Designing a minibinder against demethylrebeccamycin-D-glucose O-methyltransferase

The starting design was a 72-residue minibinder that laid its beta strands against demethylrebeccamycin-D-glucose O-methyltransferase from Alphaproteobacteria. All structures were predicted and all outcomes came from scoring the modelled interfaces, with no experimental check.

Target: MAILDTPQQRMDRMYAGQRHIYDLTRKFYLLGRDRLIDRLAPPHDGHVIEIGCGTGRNLIRAARQHPQAHFVGLDVSTEMLRSAQKAITRAGVGSRVRVAYADATMLNPTRQHQTFDRAFLSYSLSMIPEWRRVLEATASLLGPHGELHVVDFGDQRDLPAWSKPALRGWLKLFDVTPRDDLGAEMELLAFRFRGTAQVEAIYGGYAQYGVLKLRA

Starting design: MLEILKNFDNIFVTDNSSTYWYENDDIEIIVIVFYNDDGDDGDIKYTQFKVFDDDGTSKTFYDEDDFLDYLK

Co-folded model of the target and the binder:
């Protein structure tokens, strides 16, 4: 029966480990989150979706920085969603920001009222075992000229050689796996969705930042 | 579709779930309907009702009658 756990039960186990990662953010920043938000550049009245929104920190900052855009955040933890909703209300952005439960592997564009102009994942892809499927499903929600942005732990190529196994070992304790193949996967998606992709290592490879842009 | 959900906001739909949200001054309710199969006209597999009272207490139900009794 453990193999057949519900998506919420599986994600609850993942999020139990995430509390330790949040503790680490007091000593180590989730670098690049604000760079991603700066670069979203949604069109006027654009629709933006975040996969793995957690407590809504990125949604609130993005809504404040892009006041003419609308946001939806998805997560599998109802406790996180409630926390996000309260924070959204307290921030005064509830008219433009909503949150919902969703298993990101089950996204389907034919079920949506509209396409999305921007989609993003910020330090969530490394916690999703089916991350390739999630990237593809998220890209399928994009409309013409849509963009998918990803920031997450990187390959650490320019950091001291001893730091890679130390950080990776620490992250593994919390079921966090940097996705070293993100660039290759986004190039495959660019081919499939008729777009372009680029992924850059930032902060010496501590993080990586990828963008998929659809043509028309 | 459950009759009570007519008063809820349907926020997002996937192939296997629909999320509904309701709130007033006293309570917040998240209802997640899970479907069998991958988005065909599958039957409801189960429904999760999560109620948050204004004092921060939360209760989870999987039976509609138990959920409705709690709201009384």
């Amino acid at each position: 029966m453990a193999i057949l756990d519900t998506p919420q039960q599986r994600m609850d186990r993942m999020y139990a480990g995430q509390r330790h990662i949040y503790d680490l953010t007091r000593k180590f920043y989730l670098l690049g989150r604000d760079r991603l938000i700066d670069r979203l550049a949604p069109p006027h009245d654009g629709h933006v979706i975040e996969i793995g929104c957690g407590t809504g920190r990125n949604l609130i900052r993005a809504a404040r920085q892009h006041p003419q855009a609308h946001f939806v955040g998805l997560d599998v933890s109802t406790e996180m969603l409630r926390s996000a909703q309260k924070a959204i209300t307290r921030a005064g952005v509830g008219s433009r920001v909503r949150v919902a439960y969703a298993d990101a592997t089950m996204l389907n564009p034919t079920r949506q009222h509209q396409t999305f102009d921007r989609a993003f994942l910020s330090y969530s892809l490394s916690m999703i075992p089916e991350w390739r499927r999630v990237l593809e499903a998220t890209a399928s929600l994009l409309g013409p000229h849509g963009e998918l942005h990803v920031v997450d732990f990187g390959d650490q190529r320019d950091l001291p050689a001893w730091s890679k196994p130390a950080l990776r070992g620490w992250l593994k304790l919390f079921d966090v796996t940097p996705r070293d193949d993100l660039g290759a996967e986004m190039e495959l998606l660019a081919f499939r969705f008729r777009g372009t992709a680029q992924v850059e290592a930032i902060y010496g490879g501590y993080a990586q930042y990828g963008v998929l842009k659809l043509r028309a | 579709m459950l009759e009570i959900l007519k008063n809820f906001d349907n926020i997002f739909v996937t192939d296997n779930s629909s999320t509904y949200w309701y709130e007033n001054d006293d309570i917040e309710i998240i209802v997640i309907v899970f479907y069998n199969d991958d988005g065909d006209d599958g039957d409801i597999k189960y429904t999760q009702f999560k109620v948050f009272d204004d004092d921060g207490t939360s209760k989870t139900f999987y039976d509609e009658d138990d959920f409705l009794d709690y709201l009384k």

The binder's first strand placed Phe12 in a largely hydrophobic target patch around Ile49, Leu74, Leu107 and Phe116. The following loop met target Met106, the second and third strands covered target Tyr101, and the fourth reached the target helix bearing Arg82.

The first mutant was V13D+E23K. Val13, on the first strand, touched target Arg111 and hydrogen-bonded through its backbone to Gln112, while Glu23 had no steady contact. The mutant ranked far higher than the start and became the reference. Asp13 kept those contacts, Lys23 stayed free, and binder Glu28 and Ile30 replaced Trp21 against target Gln85. An acid beside Arg111 may have helped, but neither change was tested alone.

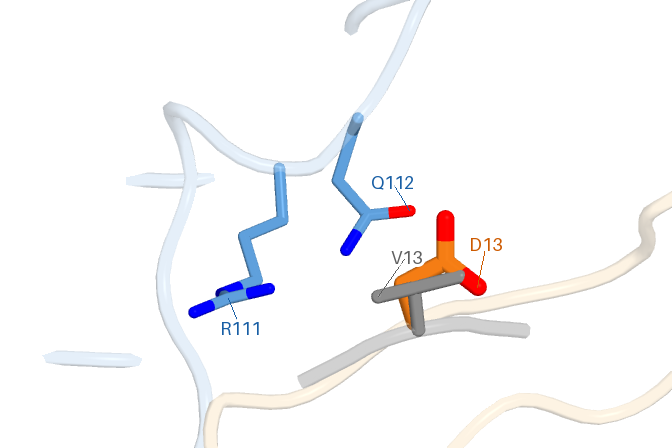
V13D beside target Arg111 and Gln112, with the old side chain gray, the new one orange and target residues blue. Throughout, dashed lines are the polar contacts of just the one model drawn; the discussion ignores those that don't recur across predictions.

Next came D15Y+K50D+T57S. Loop residue Asp15 paired backbones with target Met106, hydrogen-bonded to Asn108 and formed a salt bridge with Arg111. Lys50 touched target Thr78, and Thr57 had no steady partner. The set was predicted to strengthen binding and was carried forward as the reference. Tyr15 kept the backbone bond and lay against target Met106, Leu107 and Asn108, while Asp50 formed a salt bridge with target Arg82. Broader packing and better charge matching plausibly outweighed the lost polar contacts.

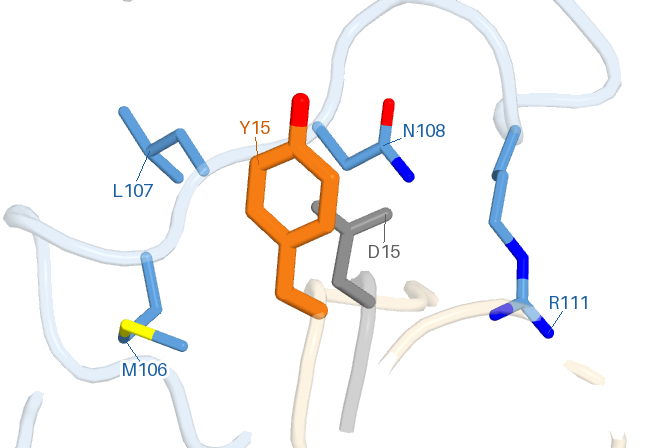
D15Y with target Met106, Leu107, Asn108 and Arg111.

In T19A+D37E, second-strand Thr19 had touched target Ala100 and hydrogen-bonded to the Tyr101 backbone, whereas loop residue Asp37 had no lasting contact. The mutant ranked far lower than the reference. Ala19 still met Ala100 but lacked the hydroxyl for that bond, the likeliest cause since Glu37 remained off the interface.

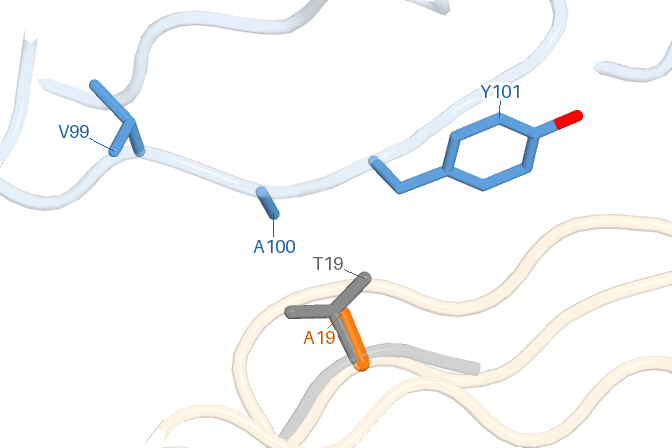
T19A with target Val99, Ala100 and Tyr101.

F12T+Y15M+T60E changed Phe12 in the hydrophobic patch, Tyr15 on the target's Met106 loop, and Thr60, which grazed target Arg82. Predicted binding weakened sharply. Thr12 reached target Leu74, Ala100 and Gln112 but left most of the patch, and Met15 held only target Met106. A new salt bridge from Glu60 to target Arg82 apparently could not repay the lost packing.

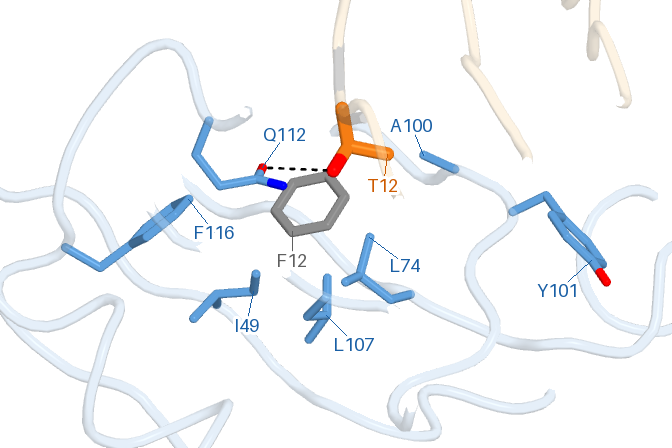
F12T amid target Ile49, Leu74, Leu107, Gln112 and Phe116.

Y15H+D50E+Y62F altered the loop tyrosine, the acid paired with target Arg82, and Tyr62, which rested on target Gln8. The changes were predicted to be tolerated, without gain, so the reference stood. His15 lost target Leu107 but kept Met106 and Asn108, Glu50 preserved the salt bridge, and Phe62 moved to target Pro7. Similar chemistry probably did similar work.

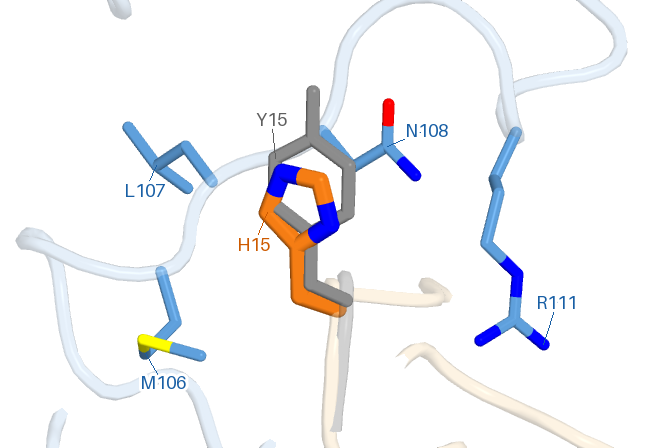
Y15H with target Met106, Leu107, Asn108 and Arg111.

E28R+F34I+F52W involved the third and fourth strands. Glu28 had hydrogen-bonded to target Gln85, Phe34 had touched target Tyr101, and Phe52 had lain along target Arg82, Gln85 and Lys86. The mutant was far inferior by the score. Arg28 lost the bond and only brushed target Thr89, Ile34 kept its partner, and Trp52 lost target Lys86. Added positive charge or bulk may have suited this basic helix poorly.

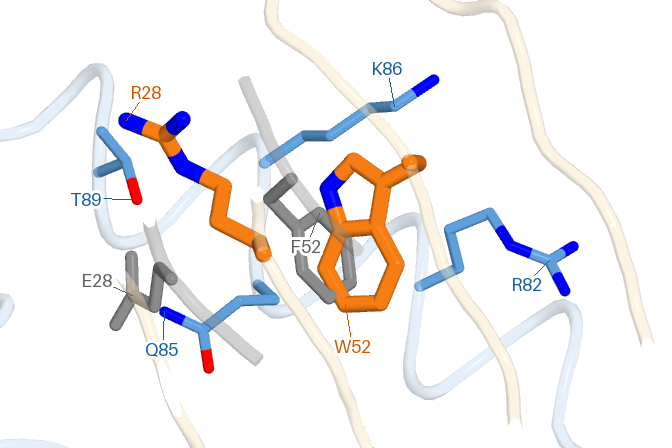
F52W and E28R with target Arg82, Gln85, Lys86 and Thr89.

Before I11V+D13P+T60I, Ile11 rested on target Arg98 and Ala100, Asp13 made the backbone bond to target Gln112, and Thr60 skimmed target Arg82. The combination was predicted to be highly damaging. Val11 and Pro13 kept their contacts and Ile60 settled against Arg82, although binder Asn10 lost its hydrogen bond to target His113 and binder Thr14 left target Met106. These shifts explained little, but proline may have strained the strand or removed a useful charge.

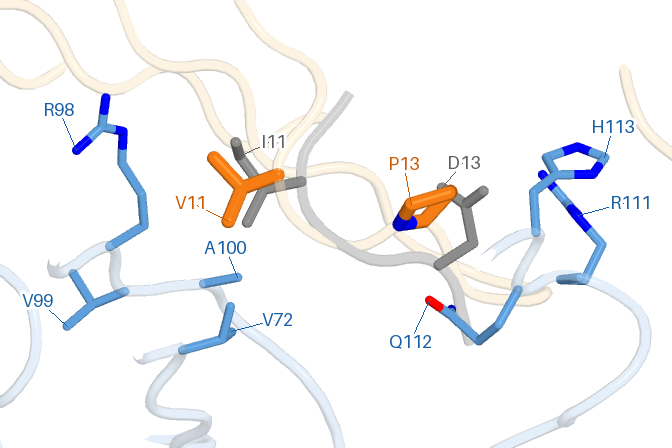
I11V and D13P with target Arg98, Ala100, Arg111 and Gln112.

F34L+G56W+Y62G replaced Phe34 on target Tyr101, Gly56 at the edge of target Lys86, and Tyr62 on target Gln8. It ranked about level with the reference and was not kept. Leu34 reached the target's Met11, Tyr15 and Tyr101, Trp56 met target Arg90, and Gly62 made only glancing contact. Gains and losses may have cancelled.

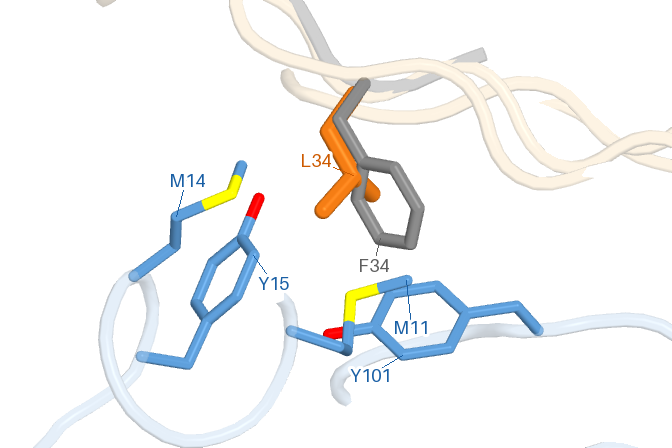
F34L with the target's Met11, Met14, Tyr15 and Tyr101.

I11V+W21Y changed residues on the first two strands that both leaned on target Arg98. Predicted binding was essentially unchanged, and the reference stayed. Both smaller side chains kept their contacts, suggesting that the extra bulk was dispensable and that Val11 was an unlikely cause of the earlier drop.

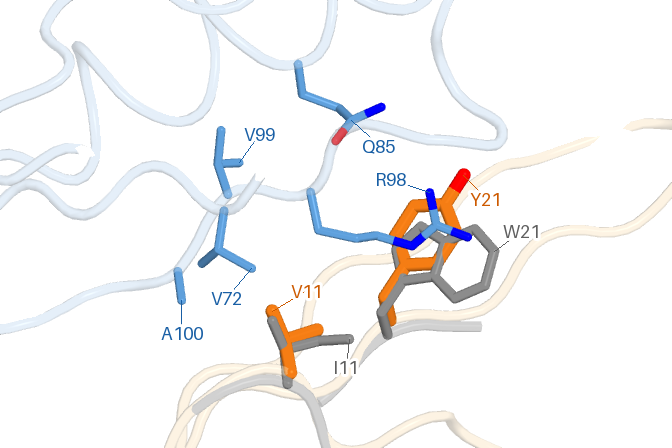
I11V and W21Y with target Gln85, Arg98 and Ala100.

W21Y+E28I again altered Trp21 on target Arg98, now with Glu28, the hydrogen-bond partner of target Gln85. The pair scored about the same and was set aside. Tyr21 held its contact and Ile28 rested against Gln85, so packing could apparently stand in for that bond.

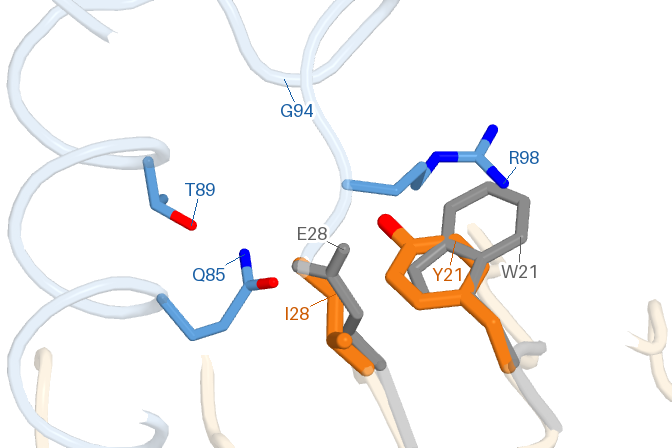
E28I and W21Y with target Gln85, Thr89 and Arg98.

In Y15H+Y46P+T60S, Tyr15 had covered the target's Met106 loop, Tyr46 had touched target Met11, and Thr60 had grazed target Arg82. The mutant was predicted to diminish binding greatly. His15 kept target Met106 and gained a backbone bond to Arg111, but Pro46 and Ser60 had no stable contacts. Since His15 had been tolerated before, suspicion fell on proline, which removed an aromatic contact and could have distorted the fourth strand.

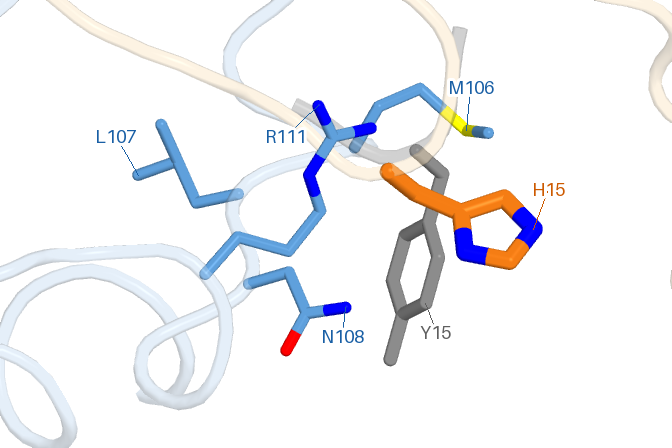
Y15H beside target Met106, Leu107, Asn108 and Arg111.

I11V+T14S shortened two first-strand residues, Ile11 on target Arg98 and Ala100, and Thr14 on target Ala102 and Met106. It was predicted to be tolerated but did not displace the reference. Val11 kept its partners while Ser14 only brushed the target, implying that the threonine methyl group contributed little.

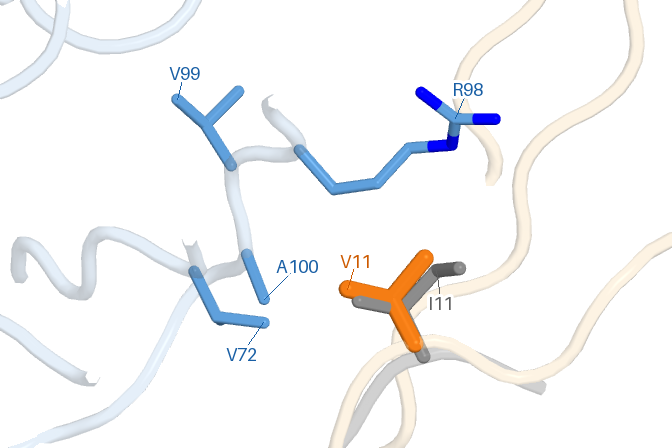
I11V with target Val72, Arg98, Val99 and Ala100.

F12N+Y15L+F34L exchanged the rings lying on the target's hydrophobic patch, Met106 loop and Tyr101, respectively. It ranked far lower. Asn12 scarcely reached target Leu74 and Ala100, Leu15 merely grazed target Arg111, and Leu34 had no steady contact. Leu34 had been tolerated in other company, so a small polar residue in the patch and the loss of the loop's backbone bond were likelier causes.

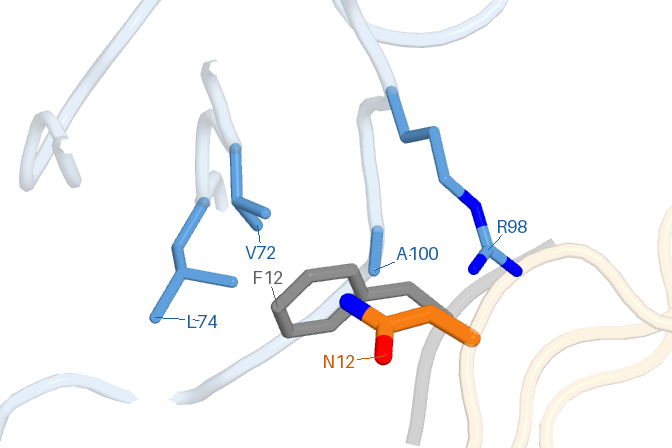
F12N near target Leu74 and Ala100, with the old binder laid onto the new pose.

F12E+D13E+E28V changed Phe12 in the patch, Asp13 at target Gln112 and Glu28 at target Gln85. The mutant was far inferior by the score. It could not be placed reliably on the target, leaving no contacts to interpret, though burying a charge among hydrophobic residues would be expected to be costly.

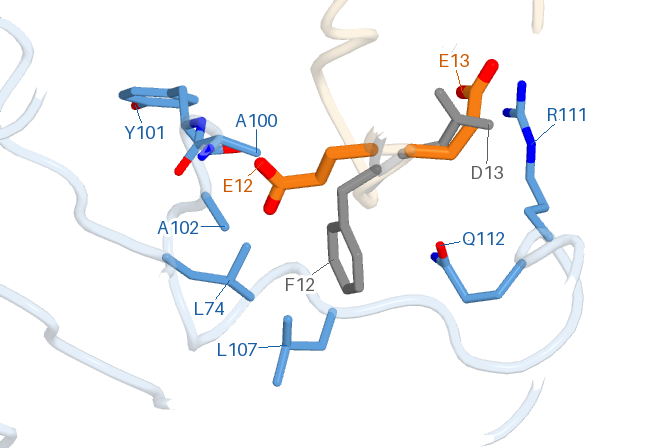
F12E and D13E near target Leu74, Leu107, Arg111 and Gln112, with the mutant laid onto the reference pose.

S17M+I32M lengthened Ser17 and Ile32, which met target Tyr101 from the second and third strands. The pair was predicted to weaken binding severely. Its position on the target was uncertain, so crowding around Tyr101 remained only a guess.

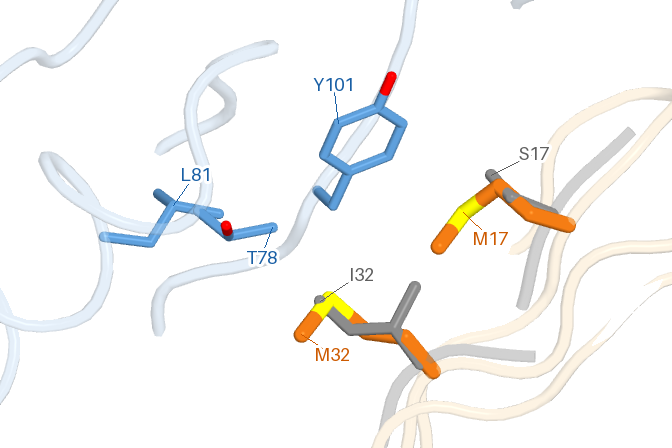
I32M and S17M with target Thr78, Leu81 and Tyr101.

The best design overall was the second mutant, which carried V13D+D15Y+E23K+K50D+T57S and ranked far higher than the start.

Final design: MLEILKNFDNIFDTYNSSTYWYKNDDIEIIVIVFYNDDGDDGDIKYTQFDVFDDDGSSKTFYDEDDFLDYLK

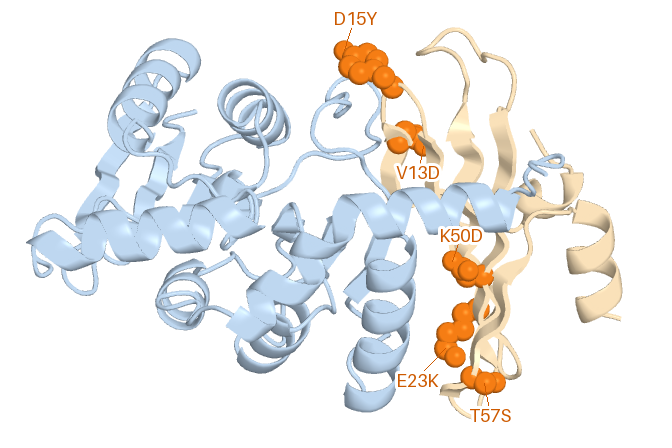
The final complex, with the target pale blue, the binder pale orange and side chains that differ from the start as orange spheres.

Taken together, the predictions favored a binder with phenylalanine at position 12 for the target's hydrophobic patch, a ring such as tyrosine at 15 with its backbone bonded to target Met106, and threonine at 19 to reach the target's Tyr101 backbone. They also favored aspartate at 13 and an acid at 50 facing target Arg82, although all these preferences were inferred from grouped changes. Binder positions 11, 14 and 21 accepted slightly smaller relatives, and 28 accepted isoleucine. The changes to avoid, judging by the low-ranking combinations, were polar or charged residues at 12, proline in the contacting strands, methionines together at 17 and 32, and added positive charge with extra bulk against the target's basic helix.